# Designing a minibinder against azurin

The target is azurin from Pseudomonadota.

Target sequence: MIRPSLVAGLLGLCSLPLWAAPPCSVDLEASDRIAYDRELIEVSRSCREFTVNLRHSGTQEKTRMGHNWVLVRAADLPAVHDSGLLGGFANGFVQPGDARVIAASRLLGGGESQAVTFAVSRLQPGEQYRFFCSFPGHGGLMQGRLRLVD

Starting binder: SKLEEDDGYDDMLIMYTIELAGVIIRKIEEALGNSGLARLLKIIVIIIAILIIIEILRRRRRRRQQHQQQ

The predicted pose of the binder on its target:
């Protein structure tokens, strides 16, 4: 007679370990200190999509302490920042349809949150990416790097 | 409150004015270099930005005075 424990053991060997799948999301805090809580976001190339869960942890209103998250190629950051100013508050300081913007959140006030999802195929290995807040006066203090990793 | 919201909006407009003036100055430099005309135009942009900021601050002062009289 074949013992049931031997059959269960063989089935256990066929399962793939979950710990081999890196996460495809990150939590990102933006605060009333005009700061993100991260300077680097690493994106596994095994992800088809990546999600940034942006949270404004402050209490100030978006008219005074607005925050967003705007992802660009590093070389495009100055031009997207300047274009976003022209877009104004009504557009959350990002020009609608700017092809240089890989992903962007809306403008958040204190206590607000948004998940931003983008396709990892938008990223090229070896290319430098940056994220920043486009709210007037924030871009110099609120920047970080984003890169593909294994 | 309404007063705090209006003050926050004014703060944003001040920073917006400063940053936009910077953009315009860079565009002048790109188009005209460091010519005499470029210098004149940049001075004008700075003066206009300062005048806008002064008016924002004058509006804030008037709102605060009206609030205190009530």
């Amino acid at each position: 007679m074949i013992r049931p424990s031997l059959v269960a053991g063989l089935l256990g060997l066929c399962s793939l370990p979950l710990w081999a799948a890196p996460p495809c999301s990150v939590d990102l805090e933006a605060s009333d200190r005009i700061a993100y809580d991260r300077e680097l976001i690493e994106v596994s190339r095994s992800c088809r999509e990546f999600t940034v869960n942006l949270r404004h942890s402050g209490t100030q209103e978006k008219t005074r302490m607005g925050h967003n998250w705007v992802l660009v190629r590093a070389a495009d950051l100055p031009a997207v920042h300047d274009s976003g100013l022209l877009g104004g508050f009504a557009n959350g300081f990002v020009q609608p349809g700017d092809a240089r913007v890989i992903a962007a959140s809306r403008l958040l006030g204190g206590g607000e949150s948004q998940a931003v999802t983008f396709a990892v195929s938008r990223l090229q290995p070896g290319e430098q990416y940056r994220f920043f807040c486009s709210f007037p006066g924030h871009g110099g203090l609120m920047q970080g790097r984003l890169r593909l990793v294994d | 409150s309404k007063l705090e919201e209006d003050d926050g909006y004014d703060d944003m407009l001040i920073m917006y004015t400063i940053e936009l003036a910077g953009v315009i100055i860079r565009k002048i430099e790109e188009a005209l270099g460091n010519s005499g005309l470029a210098r004149l135009l940049k001075i004008i942009v700075i003066i206009i930005a300062i005048l806008i900021i002064i008016e924002i601050l004058r509006r804030r002062r008037r709102r605060r005075q009206q609030h205190q009289q009530q």

All structures and binding outcomes here come from computed models of the complex, and none is measured.

## 1. Asp7Glu

Asp7, in the binder's first helix, has no steady contact with azurin. How should the Asp7Glu mutant rank against the starting design, our first template?

Its predicted binding is about level, so the template stays. The longer Glu7 only grazes azurin's Arg64, while the binder's Arg60 comes near that same positive residue. Neither change seems to matter much.

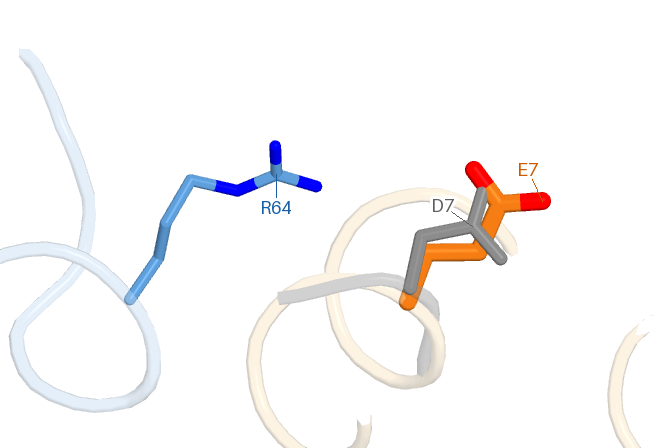
Asp7Glu beside azurin's Arg64, with the old side chain in gray, the new one in orange and target residues in blue. Throughout, dashed lines are the polar contacts of just the one model drawn; the text follows the consensus of the predictions, so the two can differ.

## 2. Tyr16Glu/Glu19Arg

Both positions lie in the first helix. Tyr16 hydrogen-bonds to the backbone of azurin's Leu85 and rests against Leu85, Phe93 and Pro136. Glu19 hydrogen-bonds to azurin's His81 and Gly137 backbone, and touches Leu85 and Pro136. What do these swaps do to binding?

They erode predicted binding severely, and the model finds no reliable placement for the binder. A new charge beside nonpolar residues and a charge reversal at a hydrogen-bonding site could each be costly.

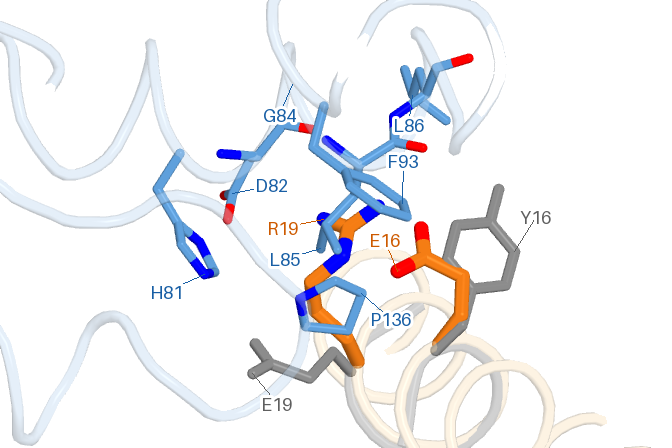
Tyr16Glu/Glu19Arg laid onto the template's pose, with azurin residues including His81, Leu85, Phe93 and Pro136.

## 3. Tyr16Gln

Here Tyr16 alone changes, giving up the ring that lies against azurin's Leu85, Phe93 and Pro136. Is binding preserved?

It is predicted to be preserved and improved, and this mutant becomes the template. Gln16 keeps the hydrogen bond to Leu85's backbone and still touches Phe93 and Pro136. The binder's Tyr9 now reaches azurin's Phe89, Met12 reaches Pro136, and Glu5 gains a backbone hydrogen bond with Thr63. A slimmer, neutral hydrogen-bond donor probably lets the helix settle more snugly.

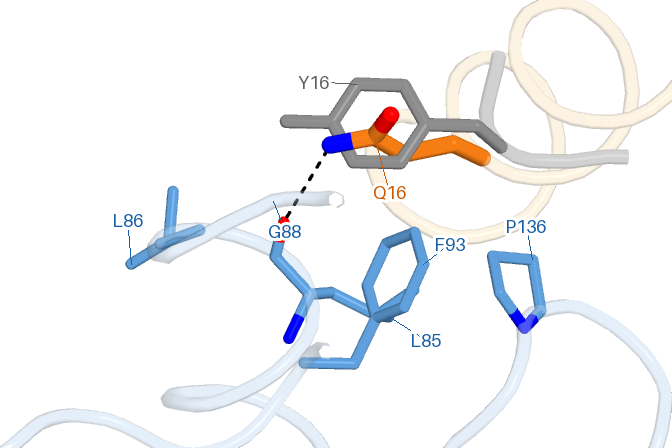
Tyr16Gln with azurin's Leu85, Leu86, Gly88, Phe93 and Pro136.

## 4. Asp6Leu/Ile24Val

Neither Asp6 nor Ile24, both in the first helix, steadily touches azurin. Where should this mutant rank against the template?

It ranks above it in predicted binding and becomes the new template. Leu6 and Val24 make no steady target contact either, so the contacts do not explain the gain. Leucine favors a helix more than aspartate does, which may help, but neither swap can be credited alone.

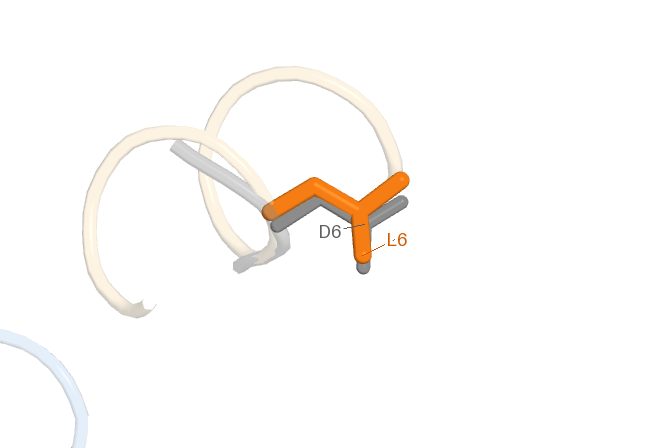
Asp6Leu, with no azurin residue close enough to be drawn.

## 5. Glu5Gln/Glu19Lys

The binder's Glu5 lies against azurin's Glu61, a like charge, while Glu19 hydrogen-bonds to azurin's His81 and Gly137. How does this pair of swaps change binding?

Predicted binding falls sharply, with no trustworthy model of the complex. Gln5 should ease the repulsion, but lysine cannot accept hydrogen bonds as glutamate does, making position 19 the likelier culprit.

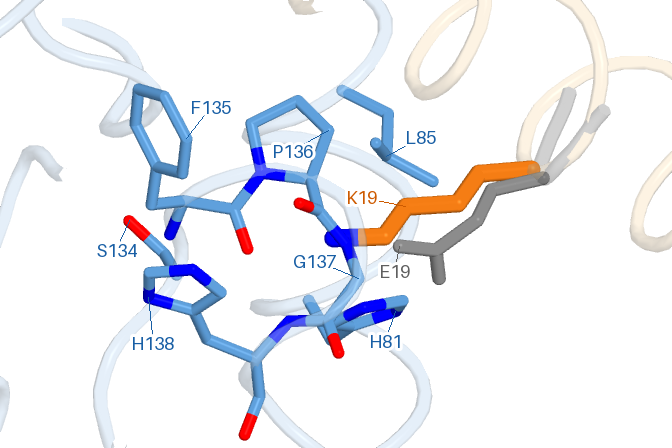
Glu19Lys laid onto the template's pose, with azurin residues including His81, Leu85, Pro136 and Gly137.

## 6. Gln16Lys

The template's Gln16 hydrogen-bonds to the backbone of azurin's Leu85 and touches Phe93 and Pro136. Does binding survive the Gln16Lys swap?

It is predicted to be reduced. Lys16 leans on Leu85 and Pro136 but loses the hydrogen bond and Phe93, and the binder's Met12 parts from azurin's Thr63. This largely nonpolar spot seems to suit a neutral donor better than a charged one.

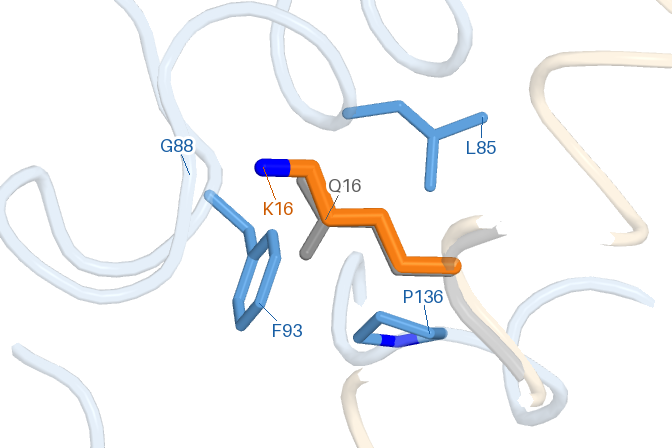
Gln16Lys with azurin's Leu85, Gly88, Phe93 and Pro136.

## 7. Gly8Asp/Glu19Tyr

Gly8, in the first helix, just brushes azurin's Thr63 and Arg64. Glu19 bridges azurin's His81 and Gly137 with hydrogen bonds. How should this mutant rank?

It falls far below the template in predicted binding. Asp8 forms a salt bridge with Arg64, but the binder's Glu5 leaves azurin's Glu61, and Tyr9 and Met12 leave Thr63. Tyr19 touches Leu85 and Gly137 without the old hydrogen bonds. Either swap may contribute, and the new salt bridge does not make up the loss.

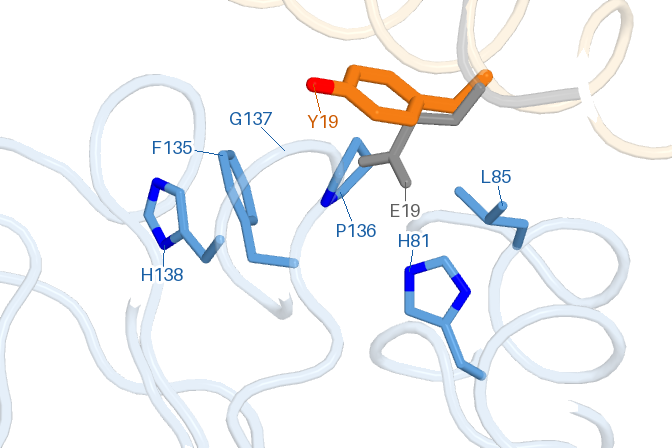
Glu19Tyr with azurin residues including His81, Leu85, Pro136 and Gly137.

## 8. Gln16His/Glu19Asn

The binder's Gln16 hydrogen-bonds to azurin's Leu85 backbone, and Glu19 to His81 and Gly137, while both touch Pro136. What effect do these swaps have?

They weaken predicted binding greatly. His16 keeps the backbone bond and contacts Leu85, Phe93 and Pro136, but Asn19 touches only Leu85. The binder's Met12 also loses azurin's Thr63 and Pro136, and Leu20 loses Leu86. Asparagine may be too short to reach glutamate's partners, though the histidine could share the blame.

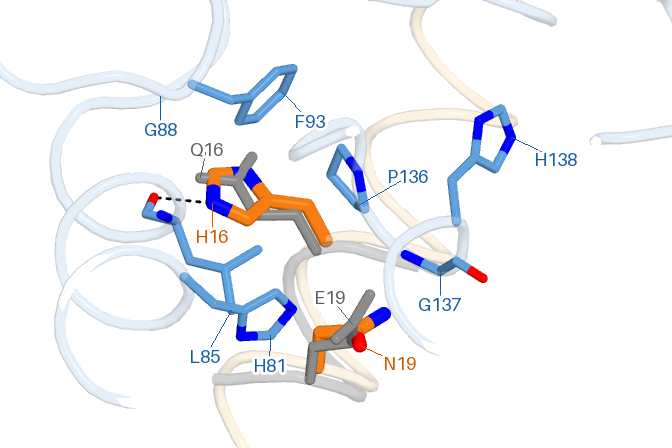
Gln16His/Glu19Asn with azurin residues including His81, Leu85, Phe93, Pro136 and Gly137.

## 9. Gly8Gln

The binder's Gly8 has no side chain and only skims azurin's Thr63 and Arg64. Is binding maintained with Gly8Gln?

No, the model predicts a decline. Gln8 touches both residues and hydrogen-bonds to Thr63, yet Glu5 again loses azurin's Glu61, and Tyr9 and Met12 lose Thr63. A side chain here probably props this end of the helix away from the target.

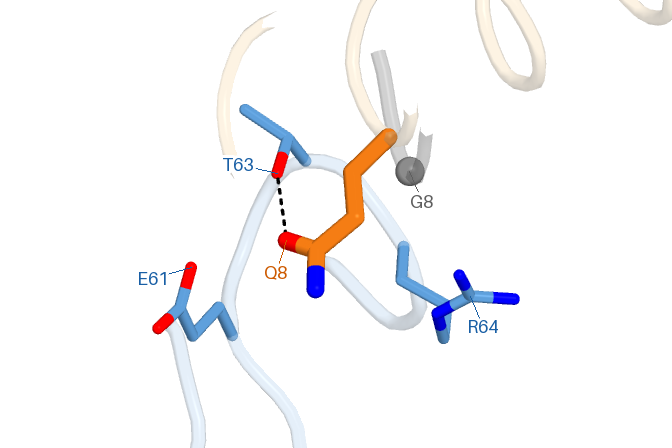
Gly8Gln with azurin's Glu61, Thr63 and Arg64.

## 10. Glu5Asp/Met15Ile

The binder's Glu5 meets azurin's Glu61, and Met15, further along the first helix, rests on azurin's Pro136. How should this mutant compare with the template?

Predicted binding is about equal, and the template stays. Asp5 remains a like charge near Glu61, while Ile15 still covers Pro136. The binder's Met12 loses azurin's Thr63 and Glu19 loses its bond to His81, so neither contact appears essential.

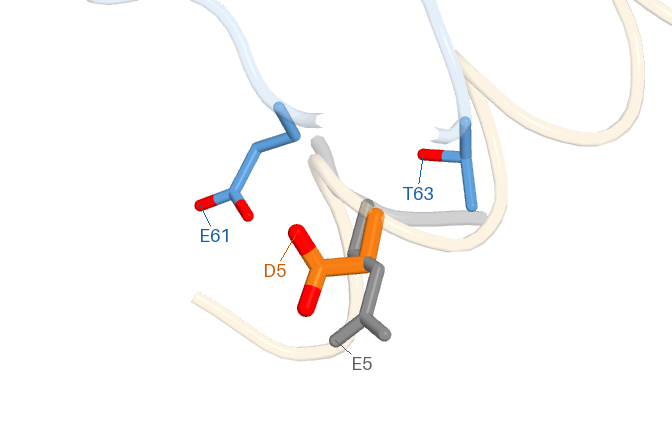
Glu5Asp with azurin's Glu61 and Thr63.

## 11. Val23Tyr

Val23, in the binder's first helix, sits against Asp82 in an azurin helix. How does Val23Tyr alter binding?

It leaves predicted binding much as it is, so the template stays. Tyr23 also touches Asp82, and the binder's Glu5 slips off azurin's Glu61. There seems to be room for a ring here, but little reward for one.

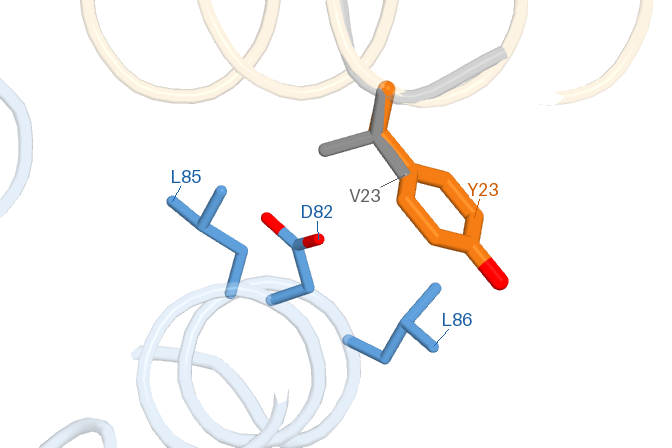
Val23Tyr with azurin's Asp82, Leu85 and Leu86.

## 12. Met15Val

The binder's Met15 contacts Pro136 in an azurin loop. Is binding preserved with Met15Val?

Yes, it is essentially preserved in the prediction, and the template is unchanged. Val15 still reaches Pro136, although Glu19 again loses its bond to azurin's His81. A modest nonpolar side chain appears to be enough against the proline ring.

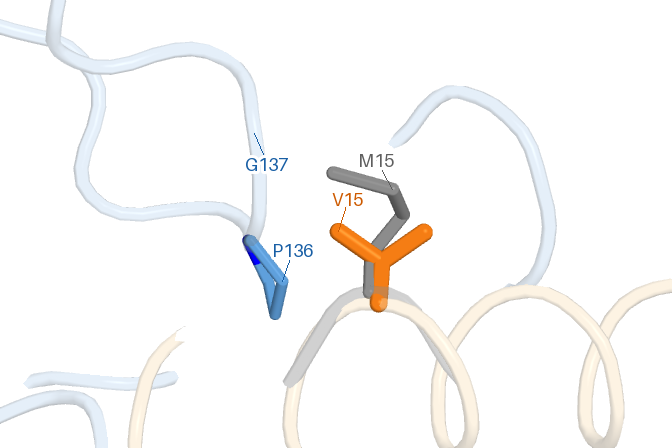
Met15Val with azurin's Pro136 and Gly137.

## 13. Glu19Lys

This swap now comes alone, replacing the glutamate that hydrogen-bonds to azurin's His81 and Gly137 and touches Leu85 and Pro136. Where should the mutant rank?

It ranks far below the template in predicted binding, and the binder cannot be placed with confidence. Lys19 is therefore enough to account for the result of mutant 5. The site probably needs a hydrogen-bond acceptor, which lysine and arginine side chains cannot supply.

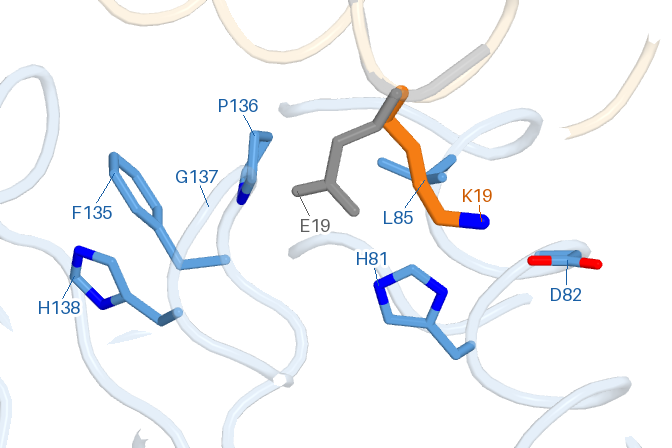
Glu19Lys laid onto the template's pose, with azurin residues including His81, Asp82, Pro136 and Gly137.

## 14. Tyr9Phe/Glu19Thr

Tyr9, in the first helix, lies against azurin's Thr63 and Phe89, while Glu19 bonds to azurin's His81 and Gly137. What do these swaps do to binding?

They lower predicted binding, though less than the other mutants at position 19. Phe9 keeps tyrosine's contacts. Thr19 retains Leu85 and the Gly137 backbone bond but loses His81 and Pro136. The binder's Met12 also leaves Pro136, while Gln16 gains Leu85. Keeping the Gly137 bond may be what softens the loss.

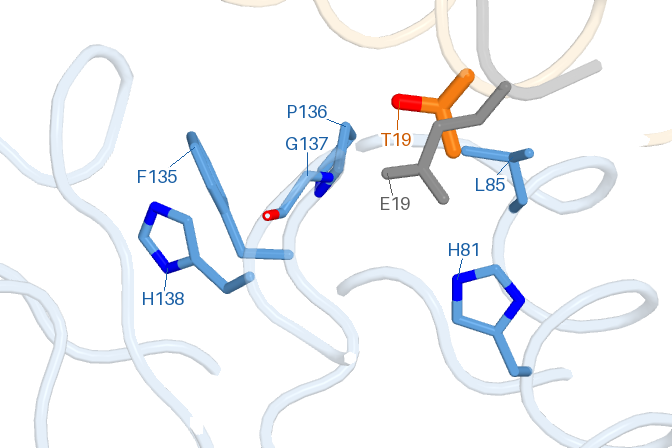
Glu19Thr with azurin residues including His81, Leu85, Pro136 and Gly137.

## 15. Gly8Ala/Gly22Val

Of these first-helix glycines, Gly8 lightly touches azurin's Thr63 and Arg64, and Gly22 has no steady target contact. Does binding hold up in this mutant?

No, it is expected to weaken. Val22 stays clear of azurin, while Ala8 presses on Thr63 and Arg64. As with Asp8 and Gln8, the binder's Glu5 loses Glu61, and Tyr9 and Met12 lose Thr63. Even a methyl group may be too much at position 8, although an effect of Val22 cannot be excluded.

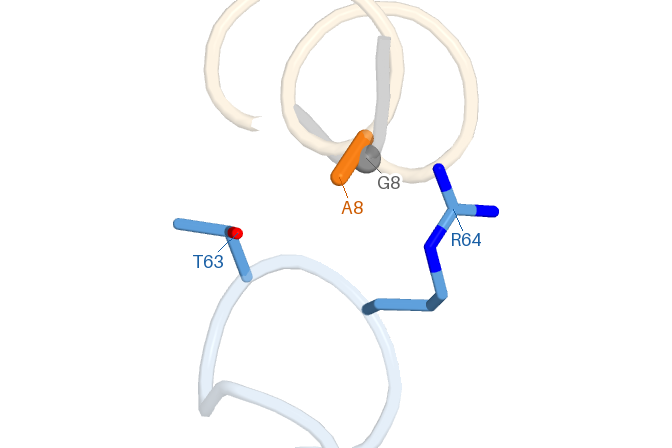
Gly8Ala with azurin's Thr63 and Arg64.

## 16. Leu20Ile

Leu20, in the binder's first helix, nestles against Leu85 and Leu86 of an azurin helix. How should the Leu20Ile mutant rank?

It is about level in predicted binding, and the template stays. Ile20 touches the same leucines, suggesting that nonpolar character matters more here than exact branching.

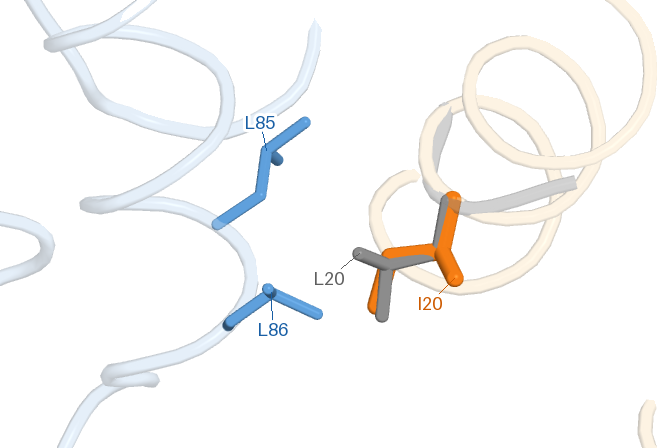
Leu20Ile with azurin's Leu85 and Leu86.

## The resulting design

The best design overall is mutant 4, which carries Asp6Leu/Tyr16Gln/Ile24Val. Its interface is modelled with confidence, and its predicted binding is far better than that of the starting binder.

Final sequence: SKLEELDGYDDMLIMQTIELAGVVIRKIEEALGNSGLARLLKIIVIIIAILIIIEILRRRRRRRQQHQQQ

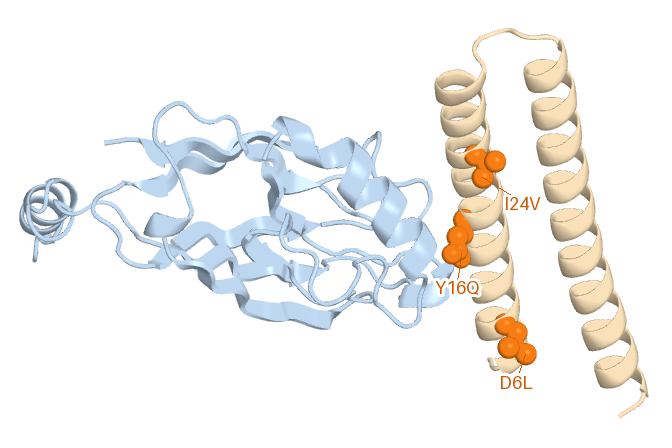
The final complex, with azurin in pale blue, the binder in pale orange and the side chains that differ from the start as orange spheres.

## What azurin wants from a binder

The predictions favor one helix laid across azurin's nonpolar Leu85, Leu86, Phe89, Phe93, Phe135 and Pro136. On the binder, they favor glutamate at 19, apparently for its reach to the Gly137 backbone more than for its bond to His81. At 16 they favor glutamine, a slim, neutral donor to the Leu85 backbone, and at 8 glycine, which seems to let the helix lie close to Thr63.

The binder's Tyr9, Met12, Met15 and Leu20 supply the packing. Valine serves about as well at 15, isoleucine at 20 and tyrosine at the nearby Val23. Met12 is never swapped, nor are Asp11 and Arg26, which form salt bridges with azurin's Arg64 and Asp82, so their importance is inferred from contacts alone. Leu6 and Val24 are favored as a pair, without steadily touching the target.

The predictions argue against replacing Glu19, especially with a positive residue, against lysine at 16, and against any of the side chains tried at 8, where each new contact comes with the loss of neighboring ones.